# Reading a nanobody interface through its edits

The starting design is a nanobody that rests its CDR3 and CDR2 loops against a putative transcriptional regulator from Phaeobacter.

Target sequence: MAHPVDIHVGKQIRKLRWLAEMTQAQLGEAVGVKFQQIQKYETAANRVSASRLDEIARVLGASVLSFFPEDSADGAHEFTADEINLIRAYRQTTDTGRQSLTNIANSVCRNLPVAIAAE

Starting nanobody: QVQLVESGGGLVQAGGSLRLSCAASGFPFSISRMGWYRQAPGKQRELVAAIISPRRTTYGDSVKGRFTISRGNAKNTVYLQMNSLSVEDTAVYYCARLEILLSGGRLILIPPYWGQGTQVTVSS

This is the structural model for those sequences.
Amino acid sequence: MAHPVDIHVGKQIRKLRWLAEMTQAQLGEAVGVKFQQIQKYETAANRVSASRLDEIARVLGASVLSFFPEDSADGAHEFTADEINLIRAYRQTTDTGRQSLTNIANSVCRNLPVAIAAE
Amino acid sequence: QVQLVESGGGLVQAGGSLRLSCAASGFPFSISRMGWYRQAPGKQRELVAAIISPRRTTYGDSVKGRFTISRGNAKNTVYLQMNSLSVEDTAVYYCARLEILLSGGRLILIPPYWGQGTQVTVSS
């Protein structure tokens, strides 16, 4: 009955909890459930709603992408160093700077021709 | 809402020591992972040190043995003690709140939040 993704989610919760050095009781307290519910999540005896999973990820200091199988989260989110630097710059700059970066991106993307039967 | 404010930077002679502080607010500090990054002119930002968990820290190879990261949860502050400084340590140092991505047993550090940075300049 347990979906393979649910089994994977449970394993990742356990691994991330261990890395955070938290007991099931401590994680349960942090997200507002009893430790038995955490145990059921980790064993895939209960499914974890998307909202609960987001809350668990925040408490464990992890990207929610950690909860998906490697082949669906693989490579697609391995950002290059340049991409990471661009994301960081966007987050750390002023409102005016963010608008400038957005404007440049929109201009470049619009100016890339679609291979063009259209003109 | 997340705020990270670095302090303690400045000019220091080679061989000297400096302690950086980062005051944090806007998130549950005691359960968060924290780190320090640095960026020298013309170089990419690099990891200096991180507190991954209460018992696990990691350091960049060039600073191992010389730098120590620590935290004071009661003061919502993370520290970087820098000893035996050299000219190559000259950089802007950034405090970061870290998120991890656990992928296939690899632990990838993602710093979605940064401070504004503090300049450290080591003179010869």

Residues are numbered sequentially along each chain, not by an antibody scheme. CDR3 runs beside target residues G61 to S66, with binder I100 pairing backbone to backbone and L102 reaching the target's helical Q12, K15 and L16. CDR2 gathers around target E21, while R33 in CDR1 hydrogen-bonds to the backbone of target L60 and G61. All structures and binding outcomes here are computed, not measured.

## P54N/G104Y

What happens when CDR2 trades a proline for asparagine and CDR3 a glycine for tyrosine? P54N/G104Y is predicted to bind worse, so the start remains the current lead. Binder P54 lay against target E21, and the G104 backbone hydrogen-bonded to target E70. The variant cannot be placed reliably, and neither edit can be blamed alone.

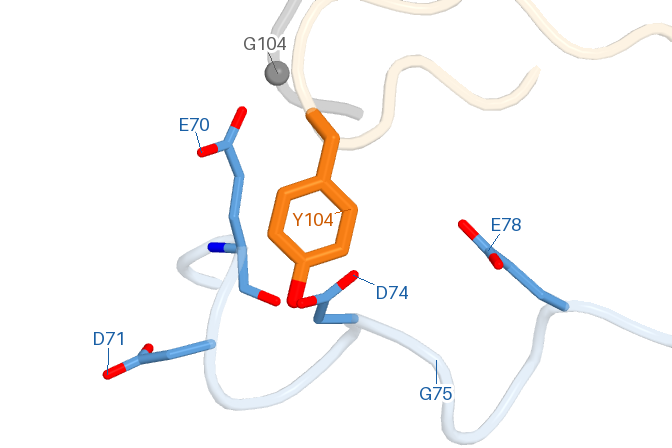
G104Y overlaid on the earlier pose near target E70, D71 and E78, with the old residue gray, the new one orange and the target's residues blue. Only one of the repeated predictions is pictured each time, with dashes for its possible hydrogen bonds; only those that persist from model to model count as bonds in the text.

## T58I/L107V

How does the design fare with isoleucine at 58 and a shorter side chain at 107? T58I/L107V is a predicted gain and becomes the current lead. Position 58 makes no lasting contact either way, and V107 only grazes target L19, where leucine rested. The nanobody shifts, bringing its R56 against target W18 while E99 leaves target S63 and I100 leaves target A62. The benefit may come from this repositioning.

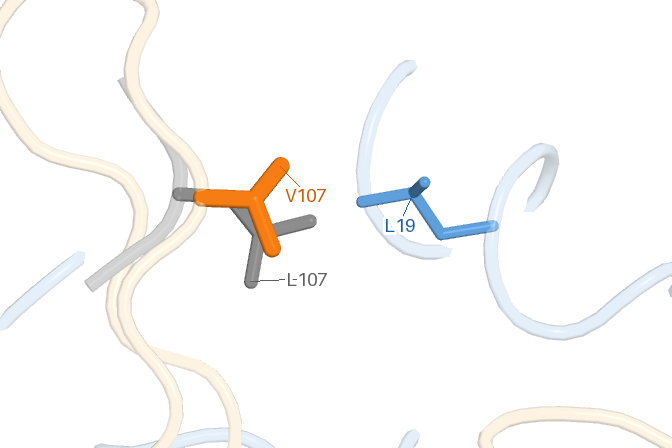
L107V beside target L19.

## G105N

Does a polar side chain at 105 matter? G105N is predicted to leave binding about the same and is not kept. Glycine brushed target E70, whereas asparagine hydrogen-bonds to target K15. As the binder shifts, its E99 regains target S63, but R56 loses a hydrogen bond to target W18's backbone, so the changes may cancel.

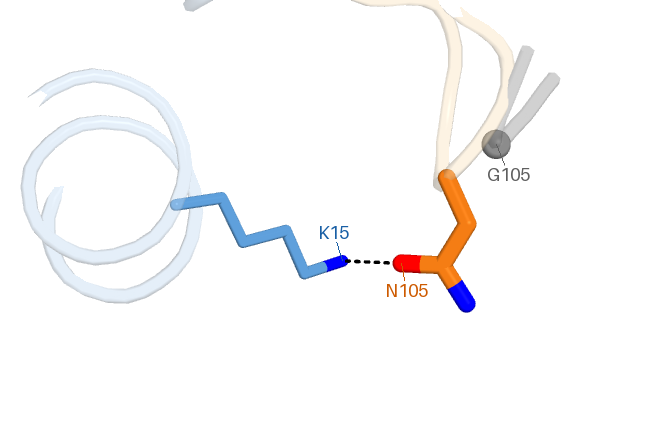
G105N beside target K15.

## P112L

What about leucine in place of proline late in CDR3? P112L is predicted to stabilize the complex and joins the current lead. Proline had no consistent partner, but leucine leans on target R88, whose long side chain offers nonpolar surface. Binder R56 also meets target L19, and E99 meets target S63, so the benefit may be partly indirect.

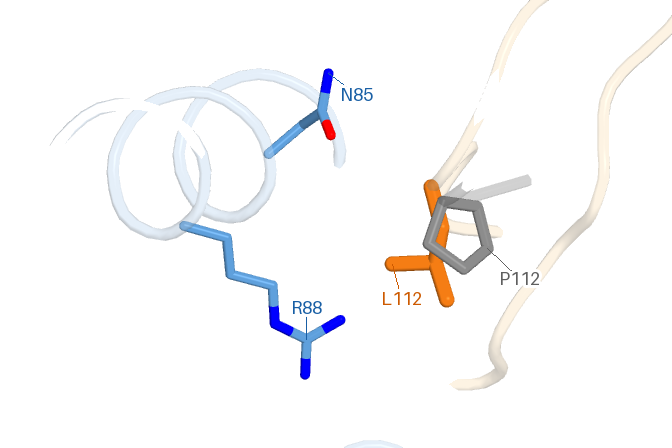
P112L near target N85 and R88.

## S53R

Can arginine stand in for serine at 53? S53R is predicted to be harmful and is dropped. Serine nestled against target A20 and E21, hydrogen-bonding to E21 and the L19 backbone. Arginine keeps A20 but reaches the backbone of target V59 instead, and binder R55 and R56 lose packing. A small polar residue seems to let CDR2 sit closer.

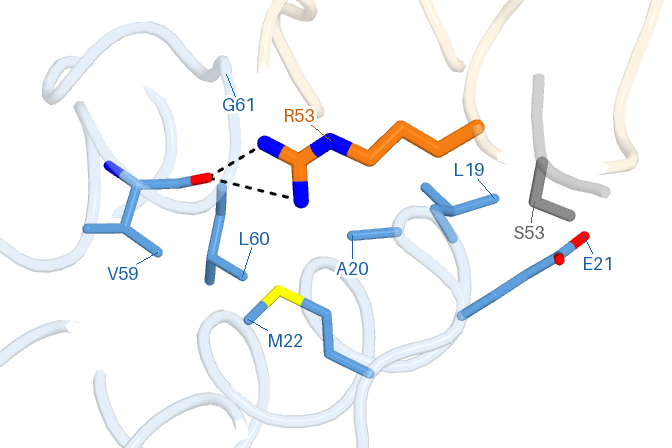
S53R among target L19, A20, E21 and V59.

## L101V/L109I

How much do conservative swaps of two CDR3 leucines change? L101V/L109I is predicted to bind far worse. L101 spanned target S63, L65 and S66, while valine meets target I84 instead. I109 loses leucine's faint touch on target A81. Both replacements branch nearer the backbone, which might reshape the loop, but their effects cannot be separated.

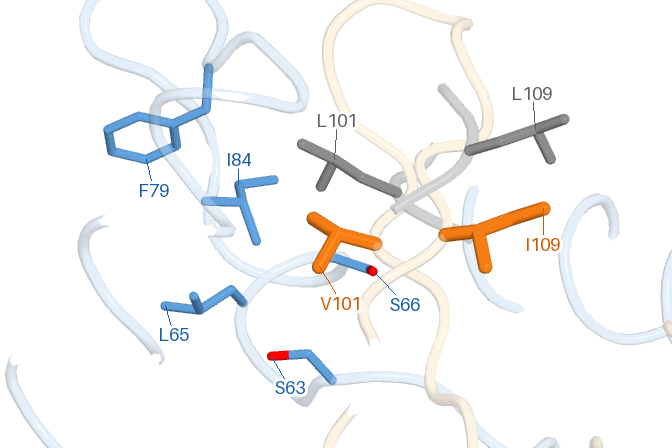
L101V/L109I with target S63, L65, S66, F79 and I84.

## L109W

And tryptophan at 109, on its own? L109W brings a large predicted loss. The light contact with target A81 disappears and the nanobody moves, drawing its S53 off target A20 and R56 off target W18 and L19, though binder I31 and I100 gain packing. Leucine may matter here mainly by supporting the loop's shape.

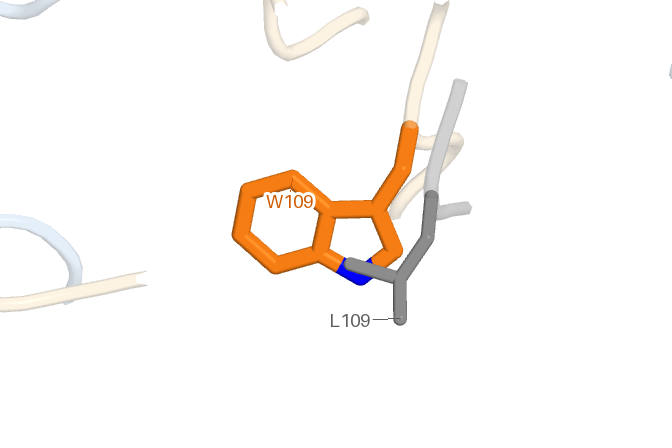
L109W, with no target residue near enough to draw.

## I58W/V107W

What do tryptophans at 58 and 107 do? I58W/V107W is predicted to destabilize the complex. Position 58 still finds no steady partner, while W107 extends valine's contact with target L19 to K15 and L16. The binder shifts, however, and target R88 loses both its salt bridge to binder E99 and its contact with L112. Extra packing in one place may be paid for in another.

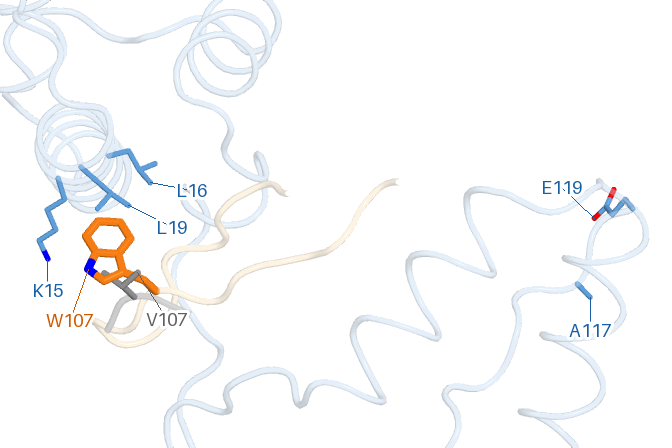
V107W near target K15, L16 and L19.

## I100Q

Can a residue that binds through its backbone take a polar side chain? I100Q is predicted to bind far worse. Isoleucine's backbone hydrogen-bonded to those of target G61 and S63, and with glutamine no dependable arrangement emerges. The largely nonpolar surroundings, including target L16 and A62, probably suit an amide poorly.

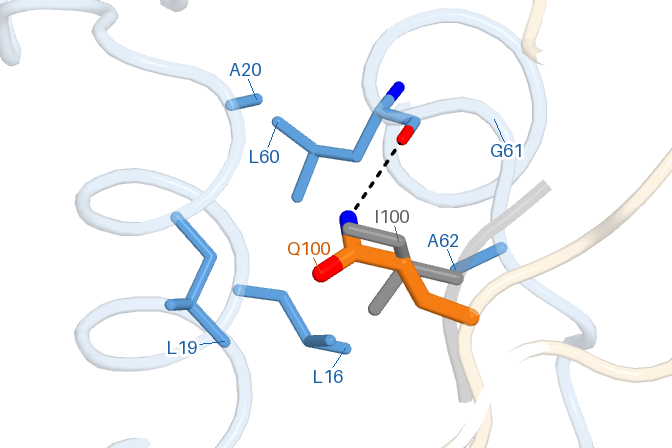
I100Q among target L16, L19, G61 and A62.

## R33V/G104R

What if CDR1 gives up an arginine and CDR3 acquires one? R33V/G104R is a large predicted gain, and both edits enter the current lead. V33 only skims target G61, surrendering arginine's hydrogen bonds. Where glycine's backbone bonded to target E70, R104 lies along target E70 and E78 and forms a salt bridge with E78.

Binder I52, R56 and I100 add contacts, while P54, L101 and L112 shed some, including L112's with target R88. Positive charge plausibly suits the acidic patch, although neither edit is tested alone.

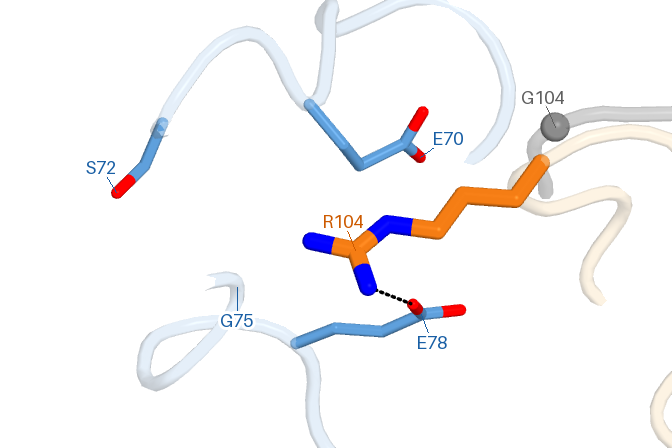
G104R near target E70, S72, G75 and E78.

## R56W

Would an aromatic ring serve at 56? R56W is predicted to be very harmful. Arginine stretched across target W18, L19 and E21, and the variant has no trustworthy placement. A flexible chain with a positive tip may match this partly greasy, partly acidic surface in a way a neutral ring cannot.

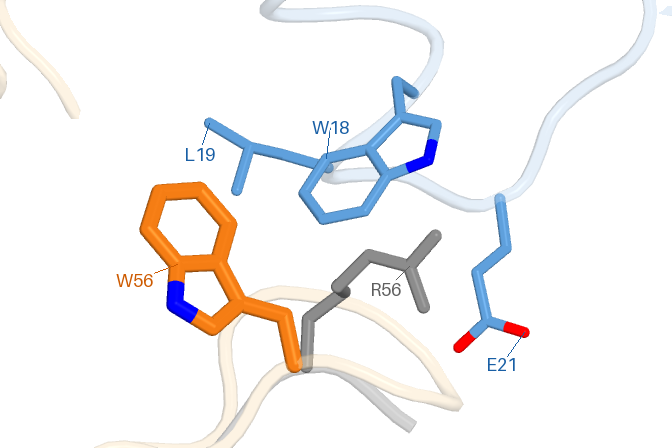
R56W overlaid on the earlier pose beside target W18, L19 and E21.

## I52R

How does added positive charge fare nearby, at 52? I52R is predicted to bind worse. Isoleucine rested on target L19, whereas arginine moves to target A20 and hydrogen-bonds to the V59 backbone. Binder R56 gains a salt bridge to target E21, but S53 loses target A20. The new polar contacts apparently do not repay the lost packing.

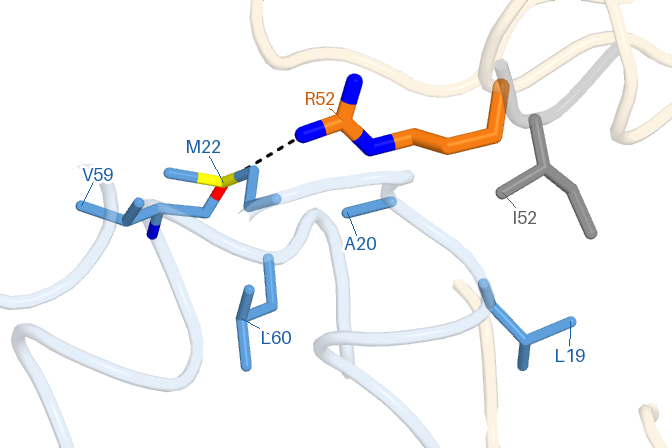
I52R near target L19, A20 and V59.

## R56M/L101I

Is it enough to keep roughly the same size at 56 and 101? R56M/L101I is predicted to destabilize the complex severely. R56 covered target W18, L19 and E21, and L101 covered target L65, S66 and I84. The new complex is too uncertain to read. Lost charge or altered branching could be responsible, in keeping with earlier steps at these positions.

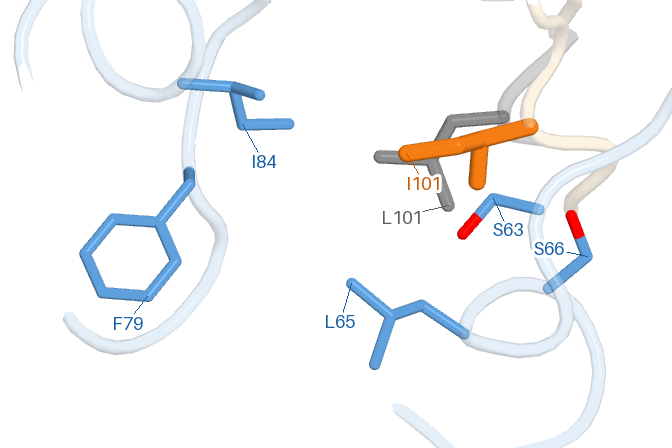
L101I overlaid on the earlier pose near target L65, S66 and I84.

## I100F

Does position 100 accept a larger residue that stays hydrophobic? I100F gives a large predicted loss. Isoleucine touched target A62 and paired with the G61 and S63 backbone, while the variant finds no convincing fit. Together with I100Q, this suggests that shape matters as well as hydrophobicity.

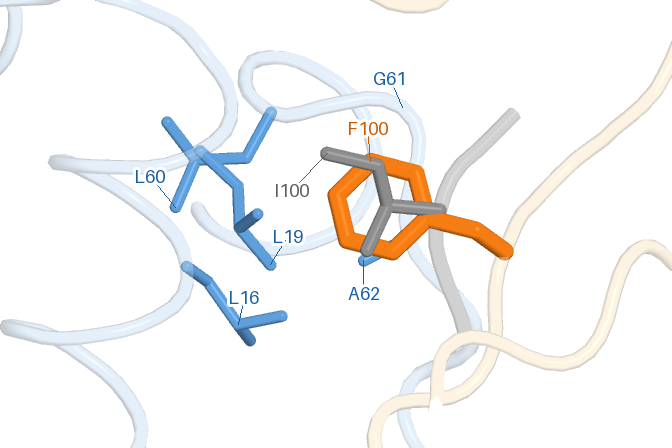
I100F among target L16, L19, G61 and A62.

## E99D/I110F

What follows from a shorter acid at 99 and a ring at 110? E99D/I110F is predicted to bind far worse. Aspartate retains target A62 but loses S63 and the salt bridge to R88, perhaps for lack of reach. F110 gives up isoleucine's contact with target I84, and the binder shifts. Either edit could account for the loss.

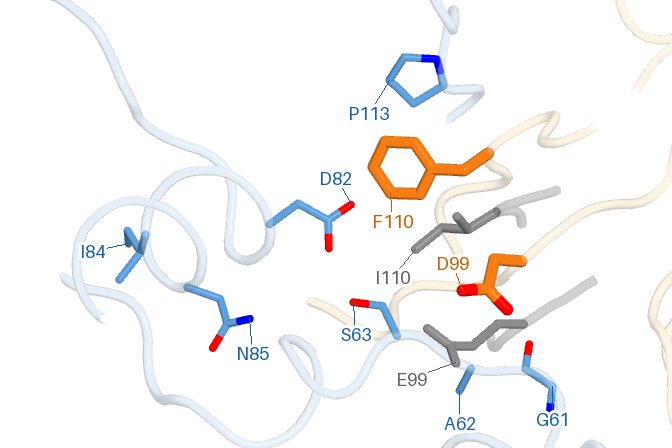
E99D/I110F with target A62, S63 and I84.

## I52Y/R104F

How do aromatics compare at 52 and 104? I52Y/R104F is a predicted loss, so the current lead stands. Y52 keeps isoleucine's contact with target L19. F104 lies against target E70, G75 and E78, and its backbone bonds to E70, but it cannot form the E78 salt bridge. That may be the cost, even though binder R56 gains a bridge to target E21, but Y52 could also contribute.

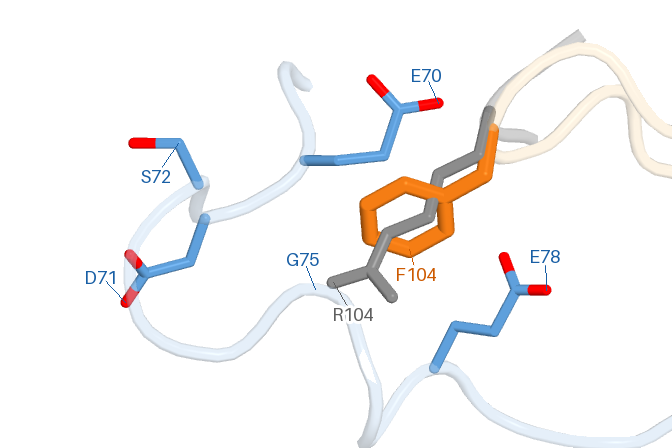
R104F near target E70, G75 and E78.

## What this target wants from a binder

The best design overall carries R33V/T58I/G104R/L107V/P112L and is predicted to bind far better than the start, with a confidently modelled interface.

Final nanobody: QVQLVESGGGLVQAGGSLRLSCAASGFPFSISVMGWYRQAPGKQRELVAAIISPRRTIYGDSVKGRFTISRGNAKNTVYLQMNSLSVEDTAVYYCARLEILLSRGRVILIPLYWGQGTQVTVSS

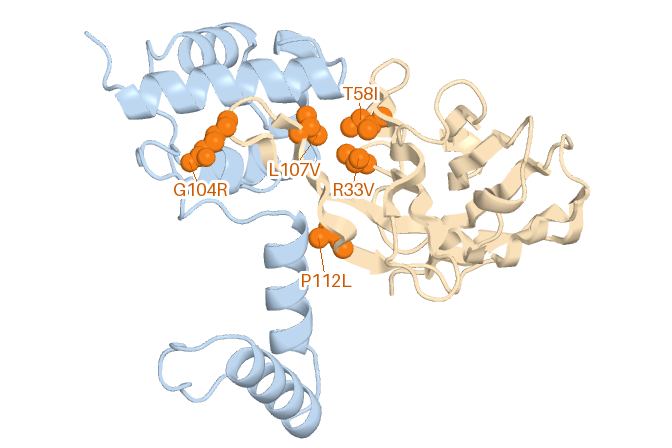
The whole final complex, with the target pale blue, the binder pale orange and side chains that differ from the start as orange spheres.

The predictions favor an aliphatic core in CDR3: I100 paired with the backbone of target G61 and S63, L101 against target L65, S66 and I84, and L102 against target Q12, K15 and L16. Binder V107, I108 and I110 add packing on target L19, A81 and I84, respectively. Complementary charges flank this core, with glutamate at 99 reaching target R88 and arginine at 104 reaching target E78.

In CDR2, they favor isoleucine at 52 on target L19, a small hydrogen-bonding serine at 53, and arginines at 55 and 56 around target E21. Leucine is preferred at binder 109 and 112, despite little direct contact in the final model.

They disfavor arginine at 52 or 53, neutral replacements at 56, and polar or aromatic residues at 100. Variants that branch nearer the backbone at 101 or shorten 99 also fare poorly, though only paired edits test them. Every variant that adds an aromatic ring is predicted to bind worse, even when the ring touches more of the target.